The target is the PilZ domain-containing protein from Halobacillus: MRYKRHETLRYKFKDPLPASFKIIKIDDHAVDTTQGHGHIINMSPGGLRLAINLKLPAKQKVQLFVETTILNHSLHFISDVVWTKPVGSTQHYGLIFIDDHHEEIMKILKEYHKKQQSNFLLG
The starting binder is a nanobody, numbered sequentially along its chain: QVQLQESGGGLVQAGGSLRLSCKASGILLEDYITTWYRQAPGKERELVALIFTDGSIATVDSVKGRFTISRDNVQNTVYLEMNNLKPEDTAVYYCNADRWEEPPGYWGQGTQVTVSS

Structure prediction before any mutation:
Amino acid sequence: MRYKRHETLRYKFKDPLPASFKIIKIDDHAVDTTQGHGHIINMSPGGLRLAINLKLPAKQKVQLFVETTILNHSLHFISDVVWTKPVGSTQHYGLIFIDDHHEEIMKILKEYHKKQQSNFLLG
Amino acid sequence: QVQLQESGGGLVQAGGSLRLSCKASGILLEDYITTWYRQAPGKERELVALIFTDGSIATVDSVKGRFTISRDNVQNTVYLEMNNLKPEDTAVYYCNADRWEEPPGYWGQGTQVTVSS
Repeated sequence: MRYKRHETLRYKFKDPLPASFKIIKIDDHAVDTTQGHGHIINMSPGGLRLAINLKLPAKQKVQLFVETTILNHSLHFISDVVWTKPVGSTQHYGLIFIDDHHEEIMKILKEYHKKQQSNFLLG
Repeated sequence: QVQLQESGGGLVQAGGSLRLSCKASGILLEDYITTWYRQAPGKERELVALIFTDGSIATVDSVKGRFTISRDNVQNTVYLEMNNLKPEDTAVYYCNADRWEEPPGYWGQGTQVTVSS
């Protein structure tokens, strides 16, 4: 039996990324919800940490659709909420992506990191 | 001490309308996620709609466009407006109030909705 691949690379954004989200499923029930907004604190090819003001249901399985833009590329993630942590007046949620985004996300995060270093050296 | 009381159920013909109420005492519903569930005989309890503390809502696809959840903070009451009712909507409807700090939350006793053909 092969081990699950562990994601060891996790990019922490100096300025958290604006993101939008929708709750798309609660306890195996597809739901229609309005769009919410928050910020991505960090991201890996397999998941992300989302900061939002909305308190999600505590005892139910919640699935989020999350959108963000990195280097003018629109990214969408279907994610399971796997943990939560109160942080000040907000809630942070740990999300695991349902679909495999590893290569796309790794490429974009490496490019983003490289551009941030160039801006620092030039500025 | 904390009570949730559902009301407004009854017998209605298909295509008809009902408004369910969940009135709370001992808590302020504006501080809770309030959820309507329903349970038909022999079936599992299922989510219908919920309203978050900020007033945003979620509605399951099977009742989208027919059911509307709302909250009146002055009356400390959450409503479920049910329109274009179908026989498959027949169930006991339950109100639940939940938040992070108080597991497992609070439940009402339920109100029967029966939709005849």
Nobody has measured binding here; the structures, and the effects of every mutation, are what a structure prediction model computes.

Would F52L be a step backward for this binder? Yes, predicted binding worsens, and the starting nanobody remains the incumbent. Position 52 lies in CDR2, where the incumbent's Phe52 packs against Ile23, Leu54 and Pro57 of the target. With Leu52 the model no longer settles on a reliable placement, so no replacement contacts can be read. A plausible reason is that leucine, smaller and not aromatic, fills this greasy patch less completely than phenylalanine.

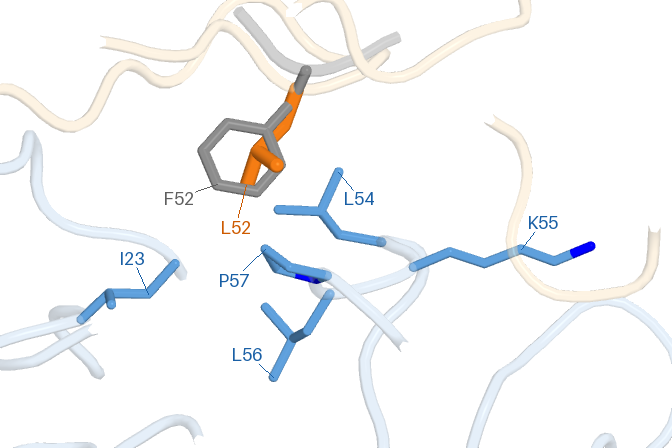
Close-up of F52L, with the old side chain in gray, the new one in orange and target residues Ile23, Leu54, Lys55, Leu56 and Pro57 in blue. Throughout, dashed lines are the polar contacts of just the one model drawn; the description keeps to bonds found in a majority of the models.

What happens to affinity for the target when E102D is introduced into the binder? Predicted affinity rises, and Asp102 is carried forward in the new incumbent. Residue 102 is in CDR3. Glu102 only grazes the target's Lys59, and the shorter Asp102 has no lasting contact with the target at all. Both side chains are negatively charged, so the charge is kept while the reach shrinks. The contacts do not explain the gain.

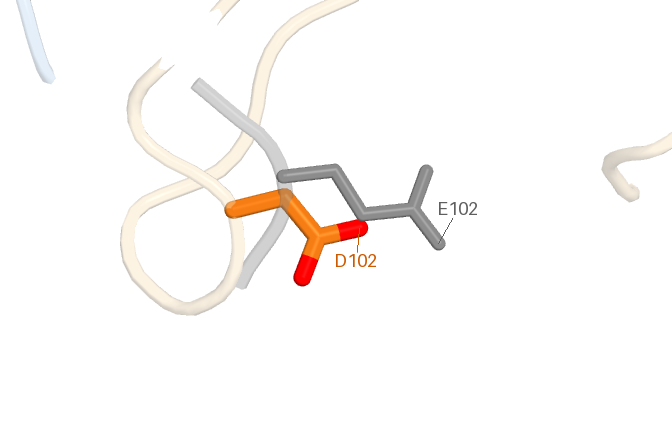
Close-up of E102D, where no target residue is close enough to be drawn.

Is it true that introducing L50M, D54Q and S56F together would leave binding to the target unaffected? No, binding is predicted to rise, and all three mutations join the incumbent. All three positions are in CDR2. Leu50 packs on the target's Ile26; Met50 keeps that contact and adds Pro57. At position 54, a marginal touch on the target's Leu54 becomes a marginal touch on its Asn53. The largest change is at position 56: Ser56 only brushes Thr34 and Leu54, whereas Phe56 packs on Phe21, Ile23, Thr33, Thr34 and Leu54. The large aromatic ring probably suits this mostly apolar surface better than a small polar serine, but the three mutations arrive together, so their shares of the gain cannot be separated.

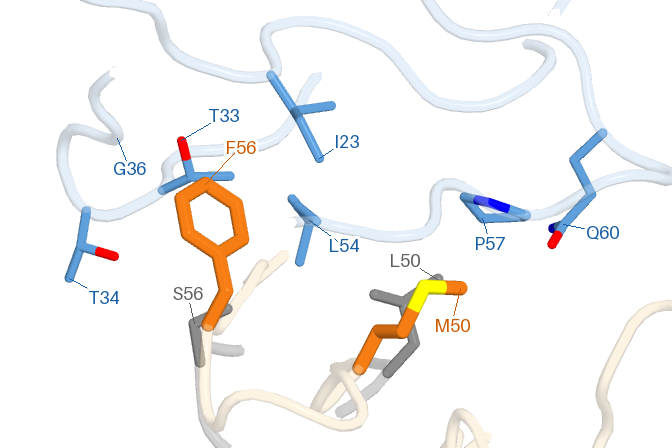
Close-up of S56F and L50M, with target residues Ile23, Thr33, Thr34, Gly36, Leu54, Pro57 and Gln60.

Would the combination F56M, A58V and T59M be a step backward for this binder? Yes, a long one: binding is predicted to be far worse, and the incumbent stands. Phe56 loses most of its partners when it becomes Met56, which packs only on the target's Leu54. Val58 keeps Ala58's contact with the target's Val31 and adds Thr33, while Met59 keeps the backbone-to-backbone hydrogen bond that Thr59 shares with Asp32. The visible loss is therefore at position 56, perhaps because a flexible, non-aromatic chain covers less of the surface. Even so, the candidate does not show how much each mutation contributes.

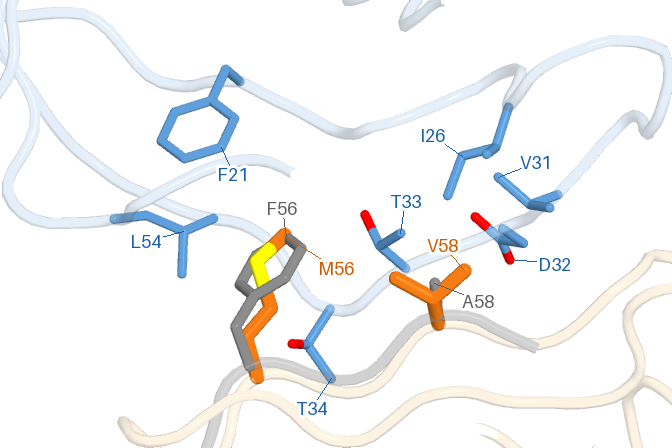
Close-up of F56M and A58V, with target residues Phe21, Ile26, Val31, Asp32, Thr33, Thr34 and Leu54.

What happens to affinity for the target when G55T is introduced into the binder? Predicted affinity rises, and Thr55 is carried forward. Gly55, in CDR2, has no lasting contact with the target. Thr55 makes a hydrogen bond to the target's Thr34, but through its backbone, not its new side chain. Next door, Phe56 now also packs on Gln35 and Gly36 of the target, while Met50 gives up Pro57. The extra contacts around positions 55 and 56 may outweigh that one loss. This mutation is tried alone, so the predicted gain belongs to it.

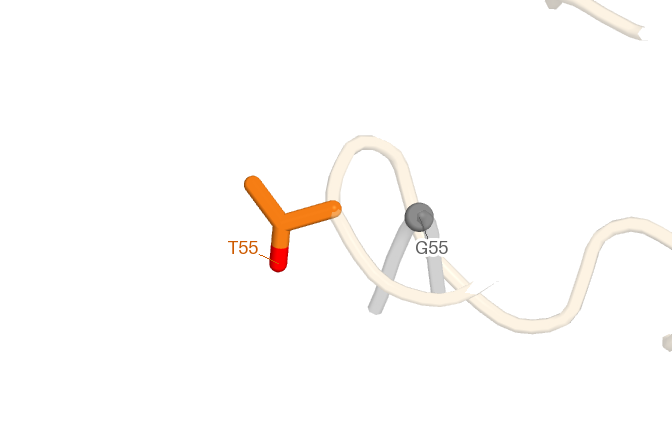
Close-up of G55T, with the old binder laid onto the new pose and no target residue close enough to be drawn.

Is it true that P103M would leave binding to the target unaffected? Yes, it is predicted to be essentially unaffected, and the incumbent keeps Pro103. This CDR3 residue merely grazes the target's Lys59. Met103 forms a hydrogen bond to Lys59 through its backbone, and Met50 regains its packing on Pro57. Against that, the binder's Glu101 loses its salt bridge with the target's Lys55. The gains and the lost charge pairing may roughly cancel.

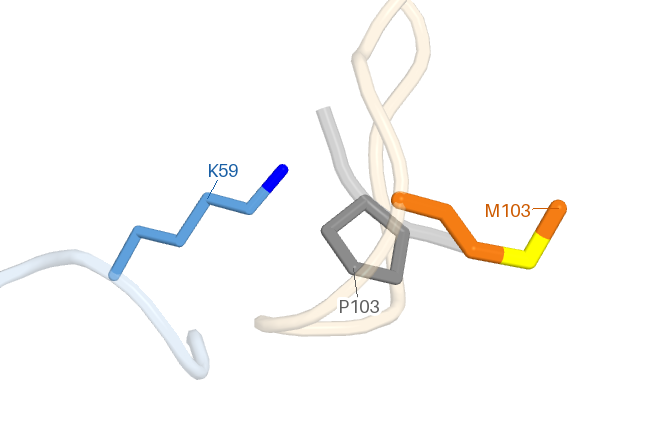
Close-up of P103M, with target residue Lys59.

Would F52A be a step backward for this binder? Yes, binding is predicted to be far worse, and the incumbent keeps Phe52. That phenylalanine still packs on the target's Ile23, Leu54 and Pro57. With Ala52 the model again finds no placement it can trust, so there are no new contacts to compare. Alanine is far smaller than phenylalanine, and it probably leaves much of this apolar patch uncovered.

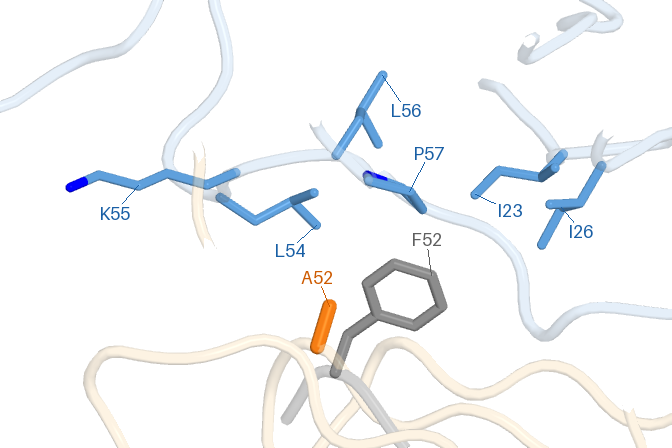
Close-up of F52A, with target residues Ile23, Ile26, Leu54, Lys55, Leu56 and Pro57.

What happens to affinity for the target when W100Q, P103D and P104F are introduced into the binder together? Predicted affinity rises, and all three mutations enter the incumbent. They all lie in CDR3. Trp100 packs on the target's Ala58, and the smaller, polar Gln100 does the same. Asp103 touches Lys59 as lightly as Pro103 did, and Phe104 gains only a similar light touch there. More changes around them: the binder's Asp98 now packs on Lys59, as well as forming a salt bridge with it, Asp102 makes a backbone hydrogen bond to Lys59, and Met50 returns to Pro57. Another negative charge near a positively charged lysine may help, but no single mutation can be given the credit.

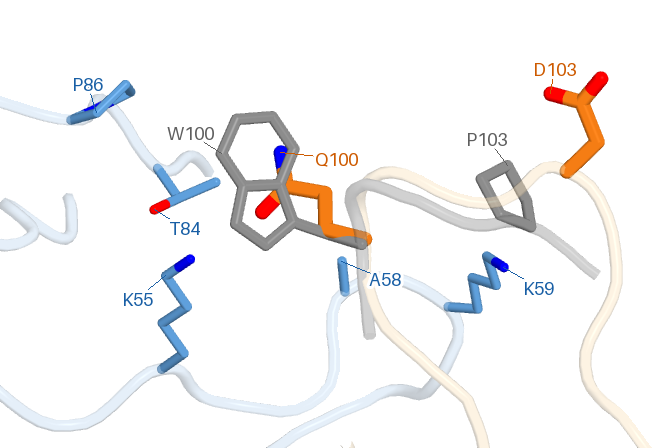
Close-up of W100Q and P103D, with target residues Lys55, Ala58, Lys59, Thr84 and Pro86.

Is it true that F56W would leave binding to the target unaffected? No, binding is predicted to drop, and the incumbent keeps Phe56. Trp56 still packs on the target's Phe21, Thr34, Gln35, Gly36 and Leu54, but it loses Ile23 and Thr33. Elsewhere, the binder's Tyr37 gains a hydrogen bond to Gln60, which does not rescue the prediction. Tryptophan is aromatic too, so the likelier problem is its greater bulk, which may fit less neatly here.

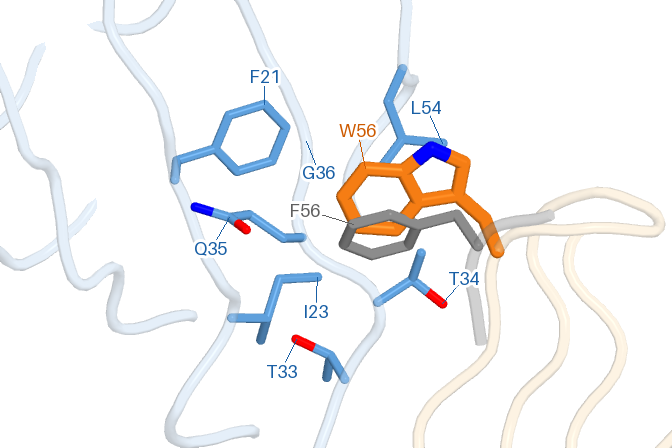
Close-up of F56W, with target residues Phe21, Ile23, Thr33, Thr34, Gln35, Gly36 and Leu54.

Would T53Y be a step backward for this binder? Yes, binding is predicted to be far worse, and Thr53 stays in the incumbent. In CDR2, Thr53 just grazes the target's Leu54. Tyr53 makes a fuller contact, packing on Lys55, and the binder's Phe52 adds Leu56. Yet Thr55 loses its backbone hydrogen bond to Thr34, and Phe56 loses Gly36. The large tyrosine may disturb its CDR2 neighbors, costing more than its own new contact brings.

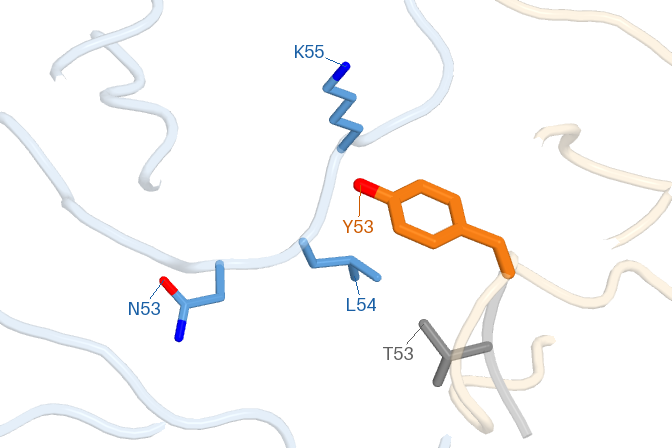
Close-up of T53Y, with target residues Asn53, Leu54 and Lys55.

What happens to affinity for the target when T53S, A58T and F104I are introduced into the binder together? Predicted affinity falls sharply, and the incumbent is unchanged. Before the mutations, Thr53 and Phe104 only skim the target's Leu54 and Lys59 respectively, while Ala58 packs on Val31. Afterward the model offers no dependable placement, so contacts cannot say what goes wrong. Ala58 has the most substantial contact of the three, which makes it a natural suspect, but this candidate alone cannot settle the matter.

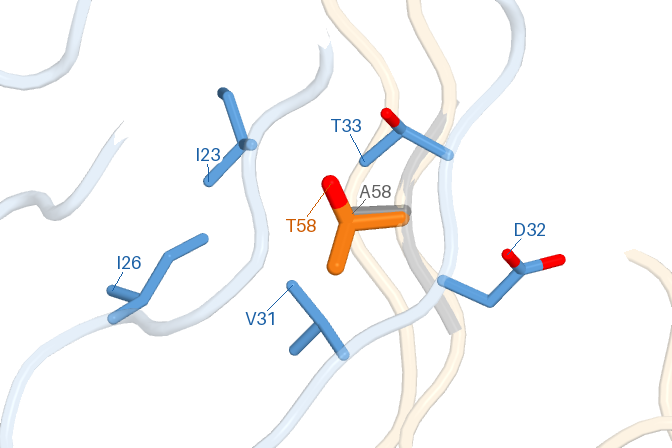
Close-up of A58T, with the variant laid onto the earlier design's pose and target residues Ile23, Ile26, Val31, Asp32 and Thr33.

Is it true that F104L would leave binding to the target unaffected? Yes, it is predicted to make almost no difference, and the incumbent keeps Phe104. Leu104 skims the target's Lys59 just as Phe104 does. Some packing disappears elsewhere: the binder's Leu47 from Ile26, Met50 from Pro57 and Val60 from His29. Those losses would suggest a weaker binder, so the contacts do not account for the level result. At position 104 itself, one light touch simply replaces another.

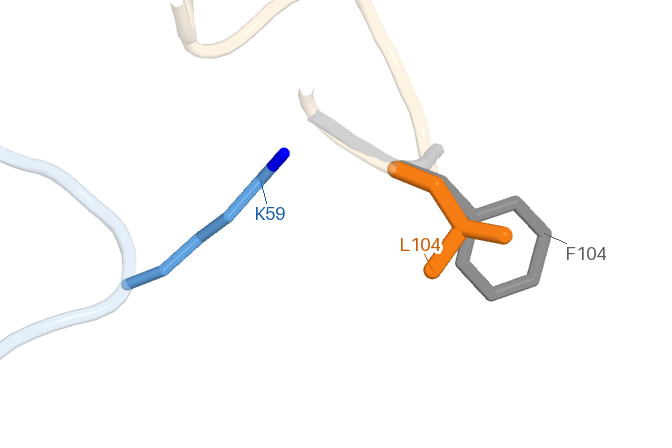
Close-up of F104L, with target residue Lys59.

Would A58T, on its own, be a step backward for this binder? Yes, binding is predicted to be far worse, and Ala58 stays. Ala58 packs on the target's Val31; Thr58 packs on Thr33 instead. Further losses follow: Thr55's backbone hydrogen bond to Thr34, Phe56's packing on Thr33, and the salt bridge between the binder's Lys64 and the target's Asp32. Threonine is larger and more polar than alanine, which may suit the spot beside Val31 poorly. This single mutation is enough to produce a large predicted loss, so it could account for the earlier triple candidate, though T53S and F104I remain untested alone.

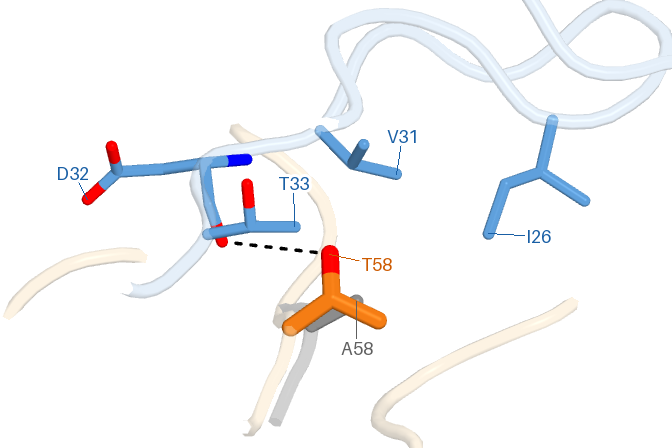
Close-up of A58T, with target residues Ile26, Val31, Asp32 and Thr33.

What happens to affinity for the target when F52A is introduced into the binder, now that the incumbent has a different CDR3? Predicted affinity again falls sharply, and Phe52 stays. This time the contacts can be read. Phe52's packing on Ile23, Leu54 and Pro57 is gone, and Ala52 only grazes the target's Lys55. Phe56 gains Leu56 but loses Thr33, Ala58 gains Thr33, and Val60 loses His29. The small alanine side chain probably cannot replace the apolar contact of the phenylalanine ring, and the neighbors' gains do not make up for it.

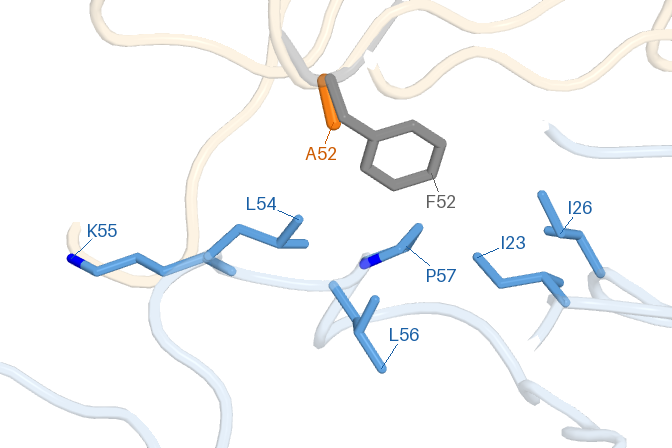
Close-up of F52A in the later incumbent, with target residues Ile23, Ile26, Leu54, Lys55, Leu56 and Pro57.

Is it true that F52Q, I57T and F104W together would leave binding to the target unaffected? No, binding is predicted to drop a long way, and the incumbent holds. Gln52 keeps only Leu54 of Phe52's three partners. Ile57, a CDR2 residue that lightly touches Asp32, Thr33 and Thr34, becomes Thr57, which gains backbone hydrogen bonding with Thr34. Trp104 skims Lys59 as Phe104 did. There are other gains too: Tyr37 hydrogen-bonds to Gln60, Phe56 reaches Leu56, and Ala58 reaches Thr33. The clearest loss is at position 52, where a polar side chain probably suits the apolar patch badly, but the mutations are not separated.

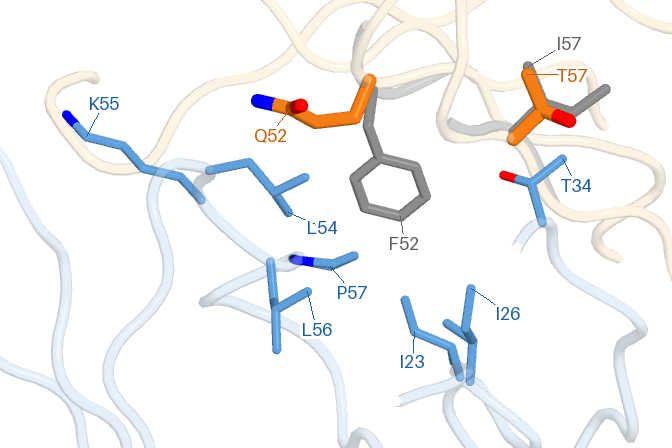
Close-up of F52Q and I57T, with target residues Ile23, Ile26, Thr34, Leu54, Lys55, Leu56 and Pro57.

Would I33Q, A58R and Q100Y together be a step backward for this binder? Yes, binding is predicted to be far worse, and the incumbent is kept. The model also places the binder differently on the target. In the incumbent, Ile33 of CDR1 packs on Pro57, Ala58 on Val31, and Gln100 on the target's Ala58. In the new pose, Gln33 barely reaches Arg10 and Ser44, Arg58 forms a salt bridge with Asp80 and packs on Ile96, and Tyr100 makes many contacts, among them Arg10, Leu48, Trp83 and Leu95. The larger or more polar side chains may not fit the original site, though which of them shifts the pose is unknown. A rich set of contacts does not by itself bring a good prediction.

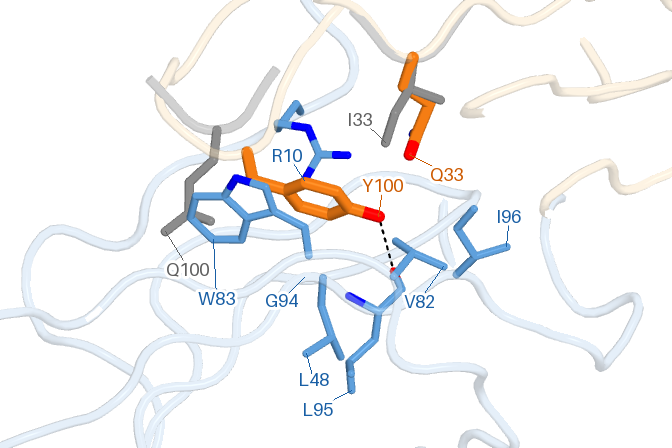
Close-up of Q100Y and I33Q, with the old binder laid onto the new pose and target residues Arg10, Leu48, Val82, Trp83, Gly94, Leu95 and Ile96.

The last incumbent is therefore the best design overall. It carries L50M, D54Q, G55T, S56F, W100Q, E102D, P103D and P104F, and its binding is predicted to be far better than the starting nanobody's: QVQLQESGGGLVQAGGSLRLSCKASGILLEDYITTWYRQAPGKERELVAMIFTQTFIATVDSVKGRFTISRDNVQNTVYLEMNNLKPEDTAVYYCNADRQEDDFGYWGQGTQVTVSS

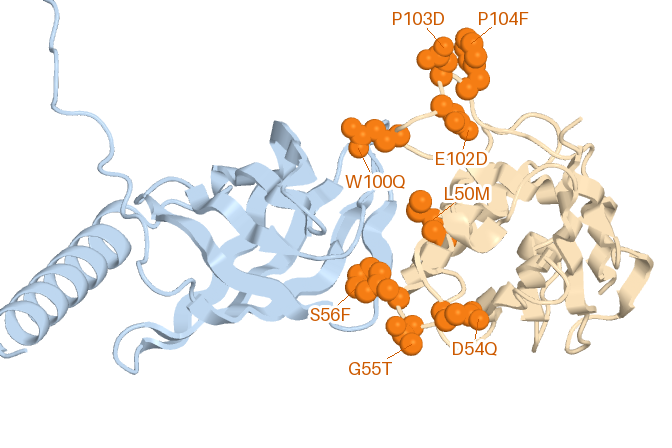
The whole final complex, with the target in pale blue, the binder in pale orange and the side chains that differ from the start as orange spheres.

What does this target want from a binder? The predictions favor a CDR2 that lays apolar side chains on the surface formed by Phe21, Ile23, Ile26, Leu54 and Pro57. Position 52 calls for phenylalanine: leucine and alanine each lower the prediction alone, and glutamine does so in company. Position 56 also favors phenylalanine, since tryptophan alone is worse and methionine appears in a much worse combination. Methionine at 50 and isoleucine at 33 add apolar contacts, though neither is tested in isolation.

Position 58 favors small, apolar alanine beside Val31. Threonine alone is predicted to be very costly, and valine and arginine appear only in losing combinations. At 55, threonine is preferred to glycine; at 53, bulky tyrosine is best avoided. The backbone pairing of binder residues 59 and 61 with the target's Asp32 and Ala30 runs along the same edge and seems worth preserving.

Charge should complement the target: Lys64 faces Asp32, while Asp98 and Glu101 face Lys59 and Lys55. The Glu101 bridge may be less critical, since P103M loses it without a predicted penalty. Aspartate at 102 is favored over glutamate for reasons the contacts do not show, and position 104 accepts phenylalanine or leucine about equally. Above all, the predictions warn against trading a well-packed side chain for new contacts elsewhere.